The target is a chorismate mutase domain-containing protein from Streptomyces hundungensis.

Target sequence: MSDQDELRRLRTELDELDAVLLDTLRRRIDCGVRIARYKSRHGVPMMQPGRVHLVKERAARYAADHGLDETFLVNLYDAVITEMCRVEDLVMDRESVMSRDRR

Starting antibody Fv, numbered sequentially along VH and VL: VH: EVQLQQSGAEIVRSGASVKLSCAASGFTFTNYVMHWVKQRPEQGLEWIGWIDLMEDVIAYAPKFQGKATMTADTSSNTAYLQLSRLTSEDTAVYFCNGQRFQRSRILVSYWGQGTTLTVSS VL: DVLMTQTPLSLPVSLGDQASISCRSSQSLSPYGGGDGLEWYLQKPGQSPKLLIYKVSNRASGVPDRFSGSGSGTDFTLKISRVEAEDLGVYYCFQGSKVPDTFGGGTKLEIK

Structure prediction before any mutation:
């Protein structure tokens, strides 16, 4: 097998992994929307420092356990958390507007 | 009408323990992260820790591990700070602070008035 | 642990002056709910600290617009465009991005 054939096969594997990653992120965002709606209906506050700490500590432990760079994985989860907060803001703001409009 | 009311001043012997309180009124206590902050006379602010009742998580500054114990009683809307094996270094004002993000760019923050602890020899 | 270093330790001003207080962290502060967990507090004698700025640049409720916060990474600044008598006291920066949370050493804003 030529070096070019092996590289193509490895890139195909990477592309398949990327597809799974992107779909998982989409599904995570969808779950976040459902969580935000639950929070809005039940008067539960948006994500707070305790939850942020738990999520980041879990990422750090996972990195340590699997030989990954801890800074990288924690920073990745910072981005994920930032998007979750944006989604929660949007959903909670939308629910507030819909409440006013019922009149 | 939202208020954090801290317990009154304490004078306590070296080597003893003390439990300070911070009672909340006008809000759902479990939705807030409760911080404790120490300030020795003429000194700066020191973070002791926070307790997040919603997530059941407690974090302490390393200096206060084994010295401070934070607890809360949701039925009375009261947070507690216990300090053990008191020394003169524990003589300070202790503040409680309740914080909650309503939105990512909207923070609600309330401070108690502080409790003065004096440790006598 | 994240060390927060404030400068200057004392900042003498005349009323109406612009004031600038610096806070440097020993590590880059991570985002916390859509921004760095960098806060600024003012403490007047005999009072509890009062939140001025959170997440680097958001003014707390009731804080005048002469206060502004800026910065990123490890370098953060609080500015007061025109100092008034009510602004005198000790300013603290604080980070809540990485446990253990930490305060800066304080900057006393006082009359020349």
């Amino acid at each position: 097998m030529s070096d070019q054939d092996e590289l193509r096969r490895l890139r195909t594997e990477l592309d398949e992994l990327d597809a799974v990653l992107l779909d998982t992120l989409r599904r995570r965002i969808d779950c976040g929307v459902r969580i935000a709606r639950y929070k809005s209906r039940h008067g539960v506050p948006m994500m707070q420092p305790g939850r942020v700490h738990l999520v980041k500590e879990r990422a750090a432990r996972y990195a340590a356990d699997h030989g990954l760079d801890e800074t990288f994985l924690v920073n990745l989860y910072d981005a994920v958390i930032t998007e979750m907060c944006r989604v929660e803001d949007l959903v909670m703001d939308r629910e507030s507007v819909m409440s006013r409009d019922r009149r | 009408e939202v208020q954090l009311q801290q317990s009154g001043a304490e004078i306590v012997r070296s080597g003893a323990s003390v439990k300070l309180s911070c009672a909340a009124s006008g809000f759902t206590f479990t939705n807030y992260v409760m911080h404790w902050v120490k300030q020795r006379p003429e000194q700066g602010l020191e973070w002791i820790g926070w307790i997040d009742l919603m997530e059941d998580v407690i974090a302490y500054a390393p200096k206060f591990q084994g010295k401070a114990t934070m607890t809360a009683d949701t039925s009375s809307n009261t947070a507690y700070l216990q300090l053990s094996r008191l020394t003169s270094e524990d003589t300070a004002v202790y503040f409680c602070n309740g914080q909650r993000f309503q939105r990512s760019r909207i923070l609600v923050s309330y401070w108690g008035q502080g409790t003065t602890l004096t440790v006598s020899s | 642990d994240v060390l927060m270093t404030q400068t200057p330790l004392s900042l003498p001003v005349s009323l109406g002056d612009q004031a600038s207080i610096s806070c440097r962290s020993s590590q880059s502060l991570s985002p916390y709910g859509g921004g760095d967990g960098l806060e600024w507090y003012l403490q007047k004698p005999g009072q509890s600290p009062k939140l001025l700025i959170y997440k680097v640049s958001n003014r707390a409720s009731g804080v005048p617009d002469r206060f502004s916060g800026s910065g990123s990474g490890t370098d953060f600044t609080l500015k007061i465009s025109r100092v008034e008598a009510e602004d005198l006291g000790v300013y603290y920066c604080f980070q809540g991005s990485k446990v253990p949370d930490t305060f800066g050493g304080g900057t006393k804003l006082e009359i020349k």

All structures and binding effects here come from computation, not from measurement.

Q: Is VL Tyr32Phe/Asp36Phe likely to improve, impair or maintain binding?

A: Likely improve. VL Tyr32 in CDR-L1 lay against target Pro49 and Val52. Phe32 instead meets target Asp78 and Ala79, its backbone hydrogen-bonding to Thr82. VL Phe36 covers target Pro49, whereas Asp36 had no steady partner. An aromatic ring plausibly suits proline's nonpolar surface, though either swap could be responsible. This variant becomes the baseline, the best design so far, on which new swaps are made and judged.

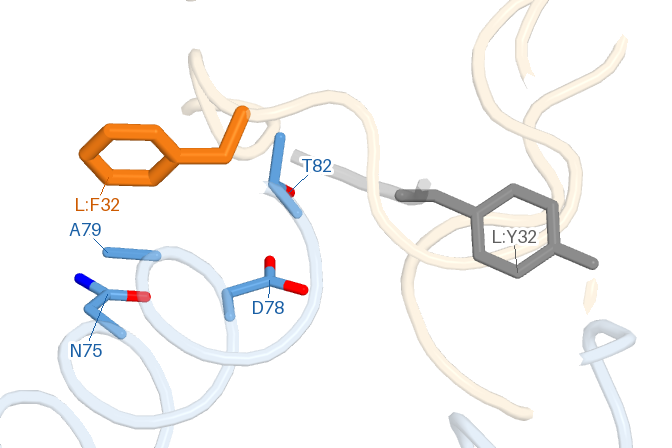
VL Tyr32Phe, with the old binder overlaid on the new pose, shows the old side chain in gray, the new in orange, and target Asn75, Asp78, Ala79 and Thr82 in blue. Throughout, dashed lines are the polar contacts of just the one model drawn; the text goes by what most predictions agree on, which may be fewer bonds.

Q: Which way, if any, would VH Phe101Ile/Val108Thr with VL Ala60Tyr move binding?

A: Downward, by prediction. In CDR-H3, VH Ile101 trades the phenylalanine's contacts with target Gln48 and Pro49 for a backbone hydrogen bond to Met46. VL Ser30 and Phe32 lose target Asp78. The other swapped positions make no steady contact before or after, so the cause is unclear. The baseline stands.

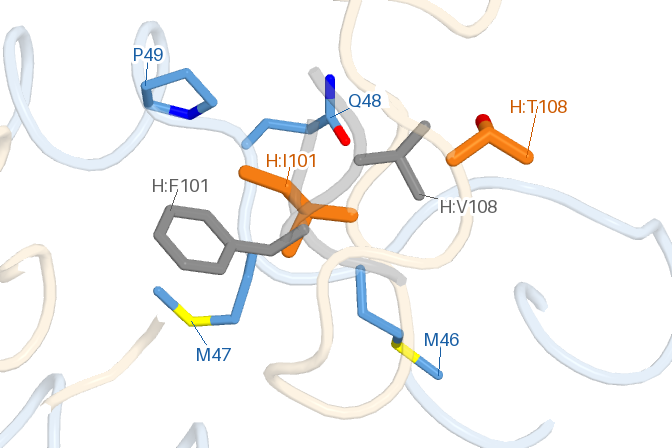
VH Phe101Ile/Val108Thr is shown with target Met46, Met47, Gln48 and Pro49.

Q: True or false: with VL Gly34Ser/Gly35Ile/Phe36Lys, predicted binding falls below the baseline's.

A: True, so the baseline stays. Both glycines only grazed the target. VL Ser34 does likewise, while Ile35 reaches target Met47, Val52 and Cys85. But VL Lys36 gives up target Pro49, and that lost ring contact may outweigh the new packing.

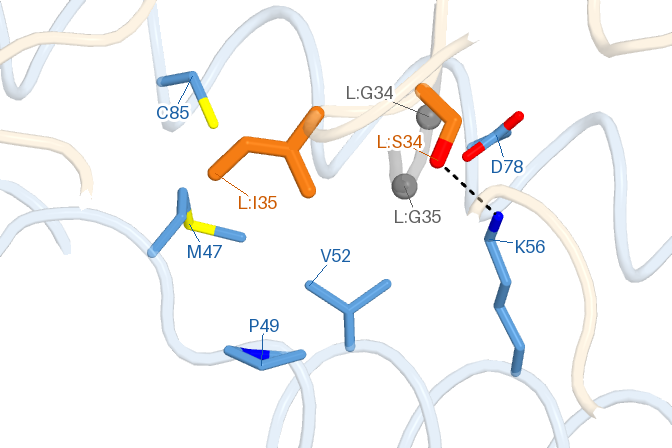
VL Gly35Ile/Gly34Ser is shown with target Met47, Pro49, Val52 and Cys85.

Q: Good or bad for binding: VL Gly34Arg/Phe36Tyr/Ser97Ile?

A: Bad, in the model. VL Arg34 finds no steady partner, and Tyr36 sits on target Met47 instead of Pro49. In CDR-L3, VL Ile97 loses the backbone hydrogen bond that serine made to target Lys56. Either lost contact could matter, and the swaps are dropped.

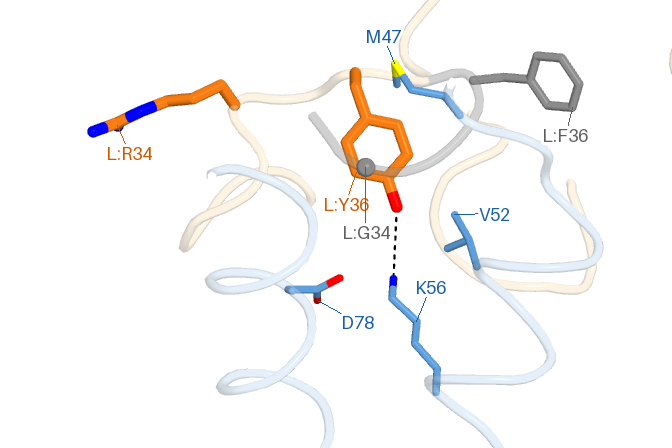
VL Phe36Tyr/Gly34Arg is shown with target Met47, Val52, Lys56 and Asp78, the old binder overlaid on the new pose.

Q: Can I order VH Val33Ser/Asp52Gln/Ser104Asp without worrying about losing binding?

A: No, predicted binding drops sharply, and the complex cannot be placed reliably. In the baseline, VH Val33 brushes target Pro49, VH Asp52 rests on target Gly50, and VH Ser104 hydrogen-bonds to target Asp89 through both backbone and side chain. An aspartate facing Asp89 could be repelled, but that is one suspect among three. We keep the baseline.

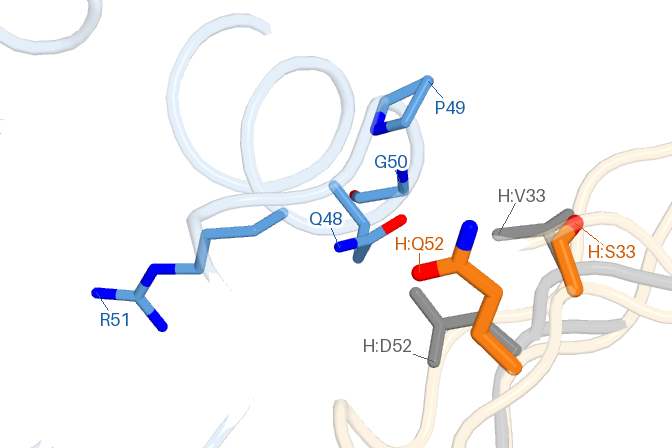
VH Asp52Gln/Val33Ser is shown with target Gln48, Pro49, Gly50 and Arg51.

Q: Would you expect VH Val57Pro/Ser104Asp with VL Phe36Met to improve, impair or maintain binding?

A: Likely impair, severely, again leaving no trustworthy pose. The swaps remove VH Val57 from target Leu54 and VL Phe36 from target Pro49. Proline may distort CDR-H2, and the recurrence of VH Ser104Asp adds suspicion without isolating it. Nothing carries forward.

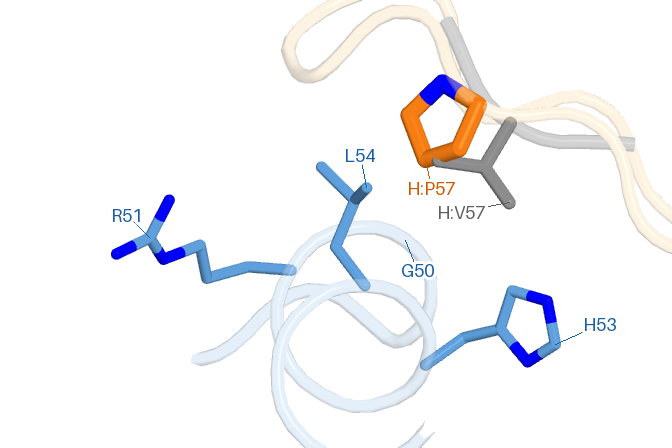
VH Val57Pro is shown with target Gly50, Arg51, His53 and Leu54.

Q: In what direction, if any, would VH Trp50Leu/Glu55Asp/Ser104Val move binding?

A: Steeply downward, by prediction, with the pose unresolved. VH Trp50 covered target Gly50 and His53, and VH Glu55 lay along target Gly50 and Arg51; smaller replacements may not reach. VH Val104 is uncharged but has no hydroxyl for target Asp89, so repulsion need not be the only trouble there. The baseline remains.

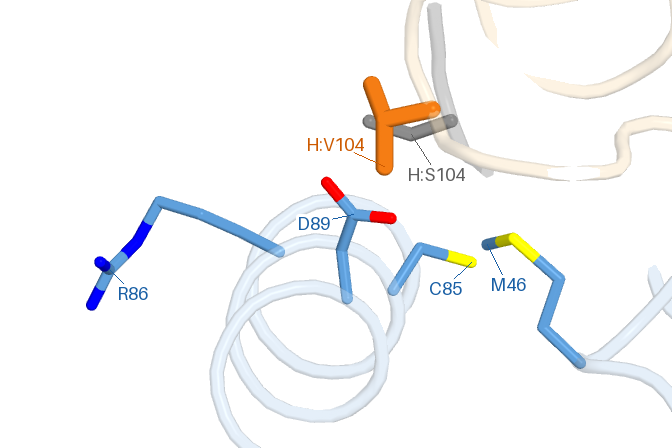
VH Ser104Val is shown with target Met46, Cys85, Arg86 and Asp89.

Q: True or false: with VH Arg103Glu and VL Gly34Phe, the antibody is expected to bind less well than the baseline.

A: True, and both swaps are discarded. VH Arg103 formed a salt bridge with target Asp93 and packed against Asp89 and Met92. Glutamate, poorly matched to this acidic patch, holds none of them, and VH Ser104 loses its hydrogen bonds. VH Arg105 takes over the salt bridge, and VL Phe34 nestles against target Val52, Ile81, Thr82 and Cys85, apparently without compensating.

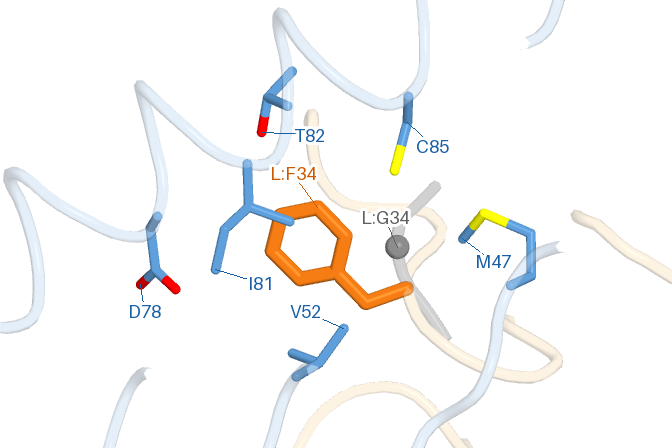
VL Gly34Phe is shown with target Val52, Ile81, Thr82 and Cys85, the old binder overlaid on the new pose.

Q: Is VH Glu55Met/Arg103Asn with VL Gly35Lys good or bad for binding?

A: Bad, as computed. VH Met55 keeps target Gly50 and Arg51 and adds Gln48, while VL Lys35 makes no lasting contact. Short, neutral VH Asn103 retains only target Met92, forfeiting the Asp93 salt bridge, a plausible source of the decline. The baseline holds.

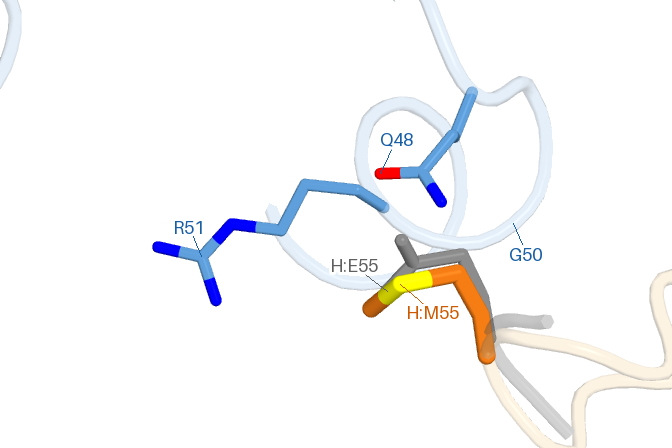
VH Glu55Met is shown with target Gln48, Gly50 and Arg51.

Q: Can I order VH Asp52Pro and expect to keep binding?

A: No, binding likely drops, and the modelled pose is unreliable. This lone swap replaces the CDR-H2 residue resting on target Gly50. Proline stiffens the backbone and has no polar side chain, so it may spoil a close fit. We leave it behind.

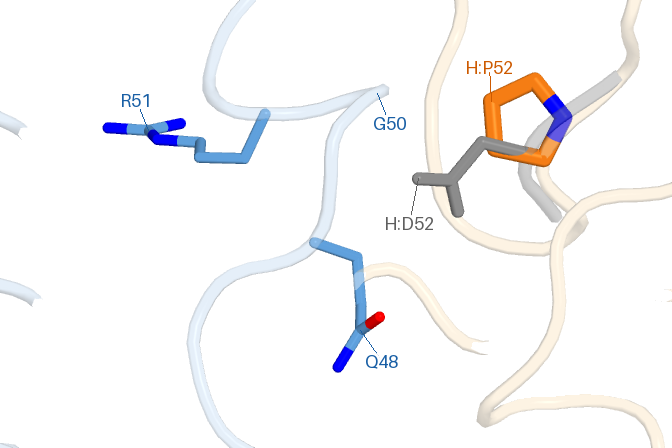
VH Asp52Pro is shown with target Gln48, Gly50 and Arg51, the variant overlaid on the earlier design's pose.

Q: Estimate whether VH Phe101Ile/Ile106Leu/Val108Thr improves, impairs or maintains binding.

A: Likely improves, giving a new baseline. VH Ile101 leaves target Gln48 and Pro49, packs against Met47, and forms backbone-to-backbone hydrogen bonds with Met46 and Met47. VH Gln102 also bonds to target Met46, and VH Asn31 to the backbone of target Gly43. CDR-H3 seems to pair better with this target loop.

Yet two of these swaps fared worse earlier, when accompanied by VL Ala60Tyr instead of VH Ile106Leu. Neither of those positions, nor VH 108, steadily touches the target, so direct contacts cannot explain why the partner swap matters.

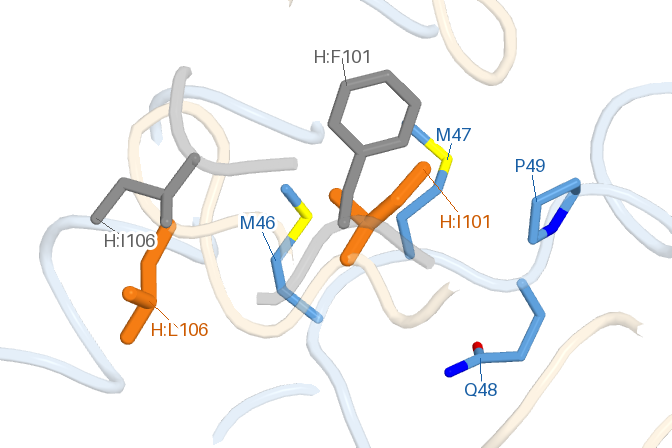
VH Phe101Ile/Ile106Leu is shown with target Met46, Met47, Gln48 and Pro49.

Q: Which way, if any, would VH Met54Ile shift binding?

A: Upward, by prediction, and it joins the baseline. In CDR-H2, VH Met54 touched target Val44 and Gln48; Ile54 keeps Gln48 and exchanges Val44 for Pro45. The compact, branched side chain may fit the proline more snugly. Elsewhere, VL Pro31 gains target Asp78 and Thr82, and VL Ser97 recovers its bond to target Lys56, lost in the preceding variant.

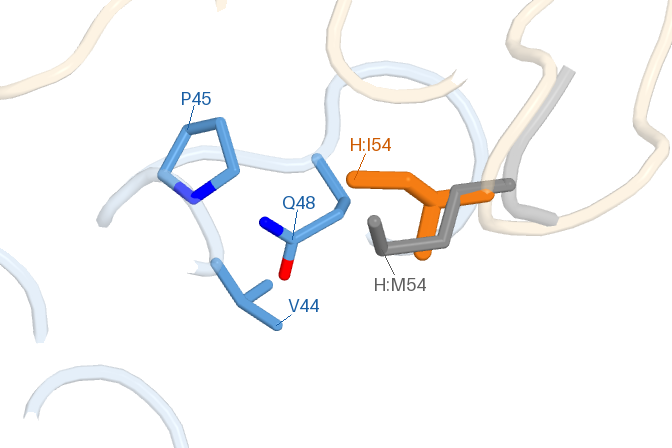
VH Met54Ile is shown with target Val44, Pro45 and Gln48.

Q: True or false: VH Asp52Glu leaves predicted binding weaker than the baseline's.

A: True, so aspartate stays. VH Asp52 hydrogen-bonds to the backbone of target Gly50. Glutamate keeps that bond, adds one to the Arg51 backbone, and touches Gln48 and Pro49. But VH Trp50 loses target Pro49, and VH Ile54 slips from target Pro45 and Gln48 to Val44. The extra length seems to gain contacts at its neighbors' expense.

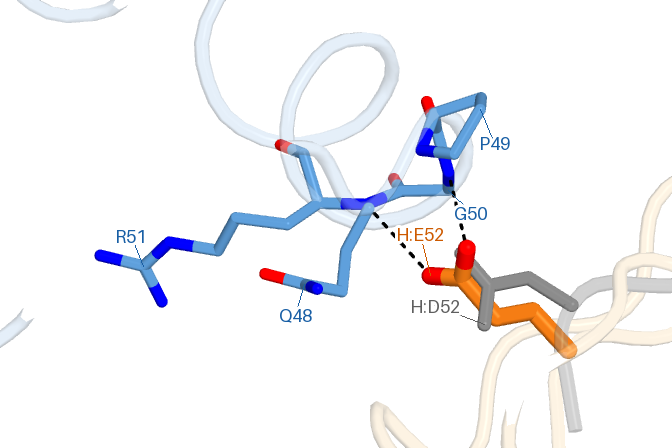
VH Asp52Glu is shown with target Gln48, Pro49, Gly50 and Arg51.

Q: Good or bad for binding: VL Pro31Asn/Gly33Ile/Phe36Met?

A: Very bad, in the model. VL Asn31 abandons proline's contacts with target Asp78, Ala79 and Thr82. VL Ile33 touches target Val52 but loses glycine's backbone bond to Thr82, and VL Met36 releases target Pro49. Replacing both proline and glycine may reshape CDR-L1. The baseline is retained.

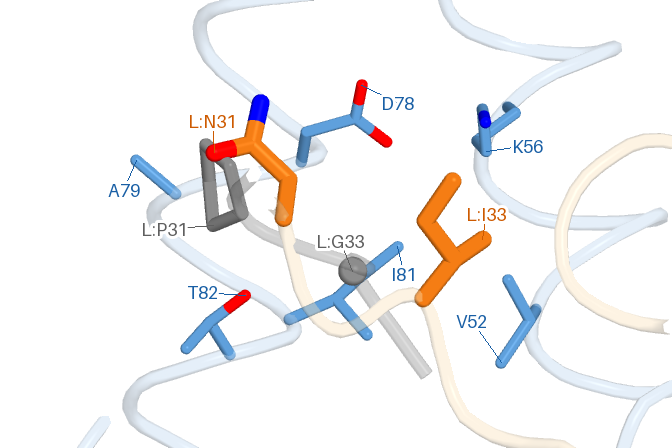
VL Gly33Ile/Pro31Asn is shown with target Val52, Asp78, Ala79 and Thr82.

Q: Can I order VH Arg103Lys/Ser104Ile with VL Gly33Lys without risking binding?

A: No, predicted binding falls steeply. VH Lys103 preserves the salt bridge to target Asp93, but not arginine's packing or its hydrogen bonds to Met92 and Ser96. VH Ile104 touches target Asp89 without hydrogen-bonding, and VL Lys33 loses the bond to target Thr82. Keeping the charge is apparently insufficient amid these losses, and the baseline stands.

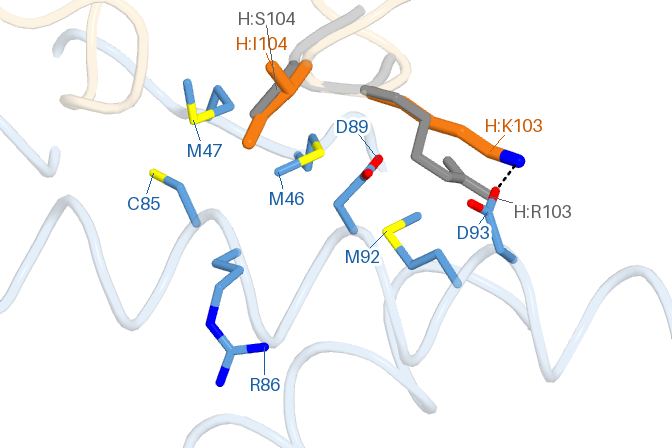
VH Arg103Lys/Ser104Ile is shown with target Asp89, Met92 and Asp93.

The best design therefore carries VH Met54Ile/Phe101Ile/Ile106Leu/Val108Thr and VL Tyr32Phe/Asp36Phe. It is predicted to bind far better than the start, with moderate confidence in its interface.

Final sequence: VH: EVQLQQSGAEIVRSGASVKLSCAASGFTFTNYVMHWVKQRPEQGLEWIGWIDLIEDVIAYAPKFQGKATMTADTSSNTAYLQLSRLTSEDTAVYFCNGQRIQRSRLLTSYWGQGTTLTVSS VL: DVLMTQTPLSLPVSLGDQASISCRSSQSLSPFGGGFGLEWYLQKPGQSPKLLIYKVSNRASGVPDRFSGSGSGTDFTLKISRVEAEDLGVYYCFQGSKVPDTFGGGTKLEIK

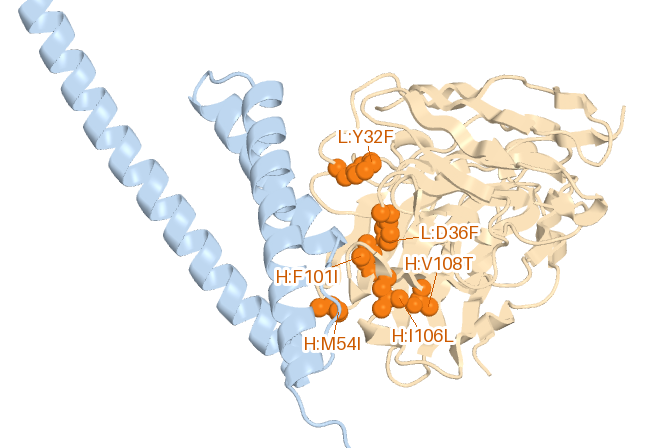
The final complex shows the target in pale blue, the binder in pale orange, and side chains that differ from the start as orange spheres.

So what does this target want? Around its loop from Gly43 to Gln48, the predictions favor backbone pairing with VH 101 and 102, and branched nonpolar side chains: VH Ile54 on target Pro45 and, given suitable accompanying swaps, VH Ile101 on target Met47. The helix that follows appears to suit the rings of VH Trp50 and VL Phe36 over Pro49, with short VH Asp52 at target Gly50.

At target Asp89 and Asp93, the predictions favor the small hydroxyl of VH Ser104 and the long, positive VH Arg103. Near target Asp78 and Thr82, they favor keeping VL Pro31 and Gly33. These four positions were changed only alongside others, so their individual importance is inferred.

The predictions discourage glutamate or proline at VH 52, acidic or hydrophobic replacements for VH Ser104, and trading established contacts for extra bulk at the CDR-L1 glycines.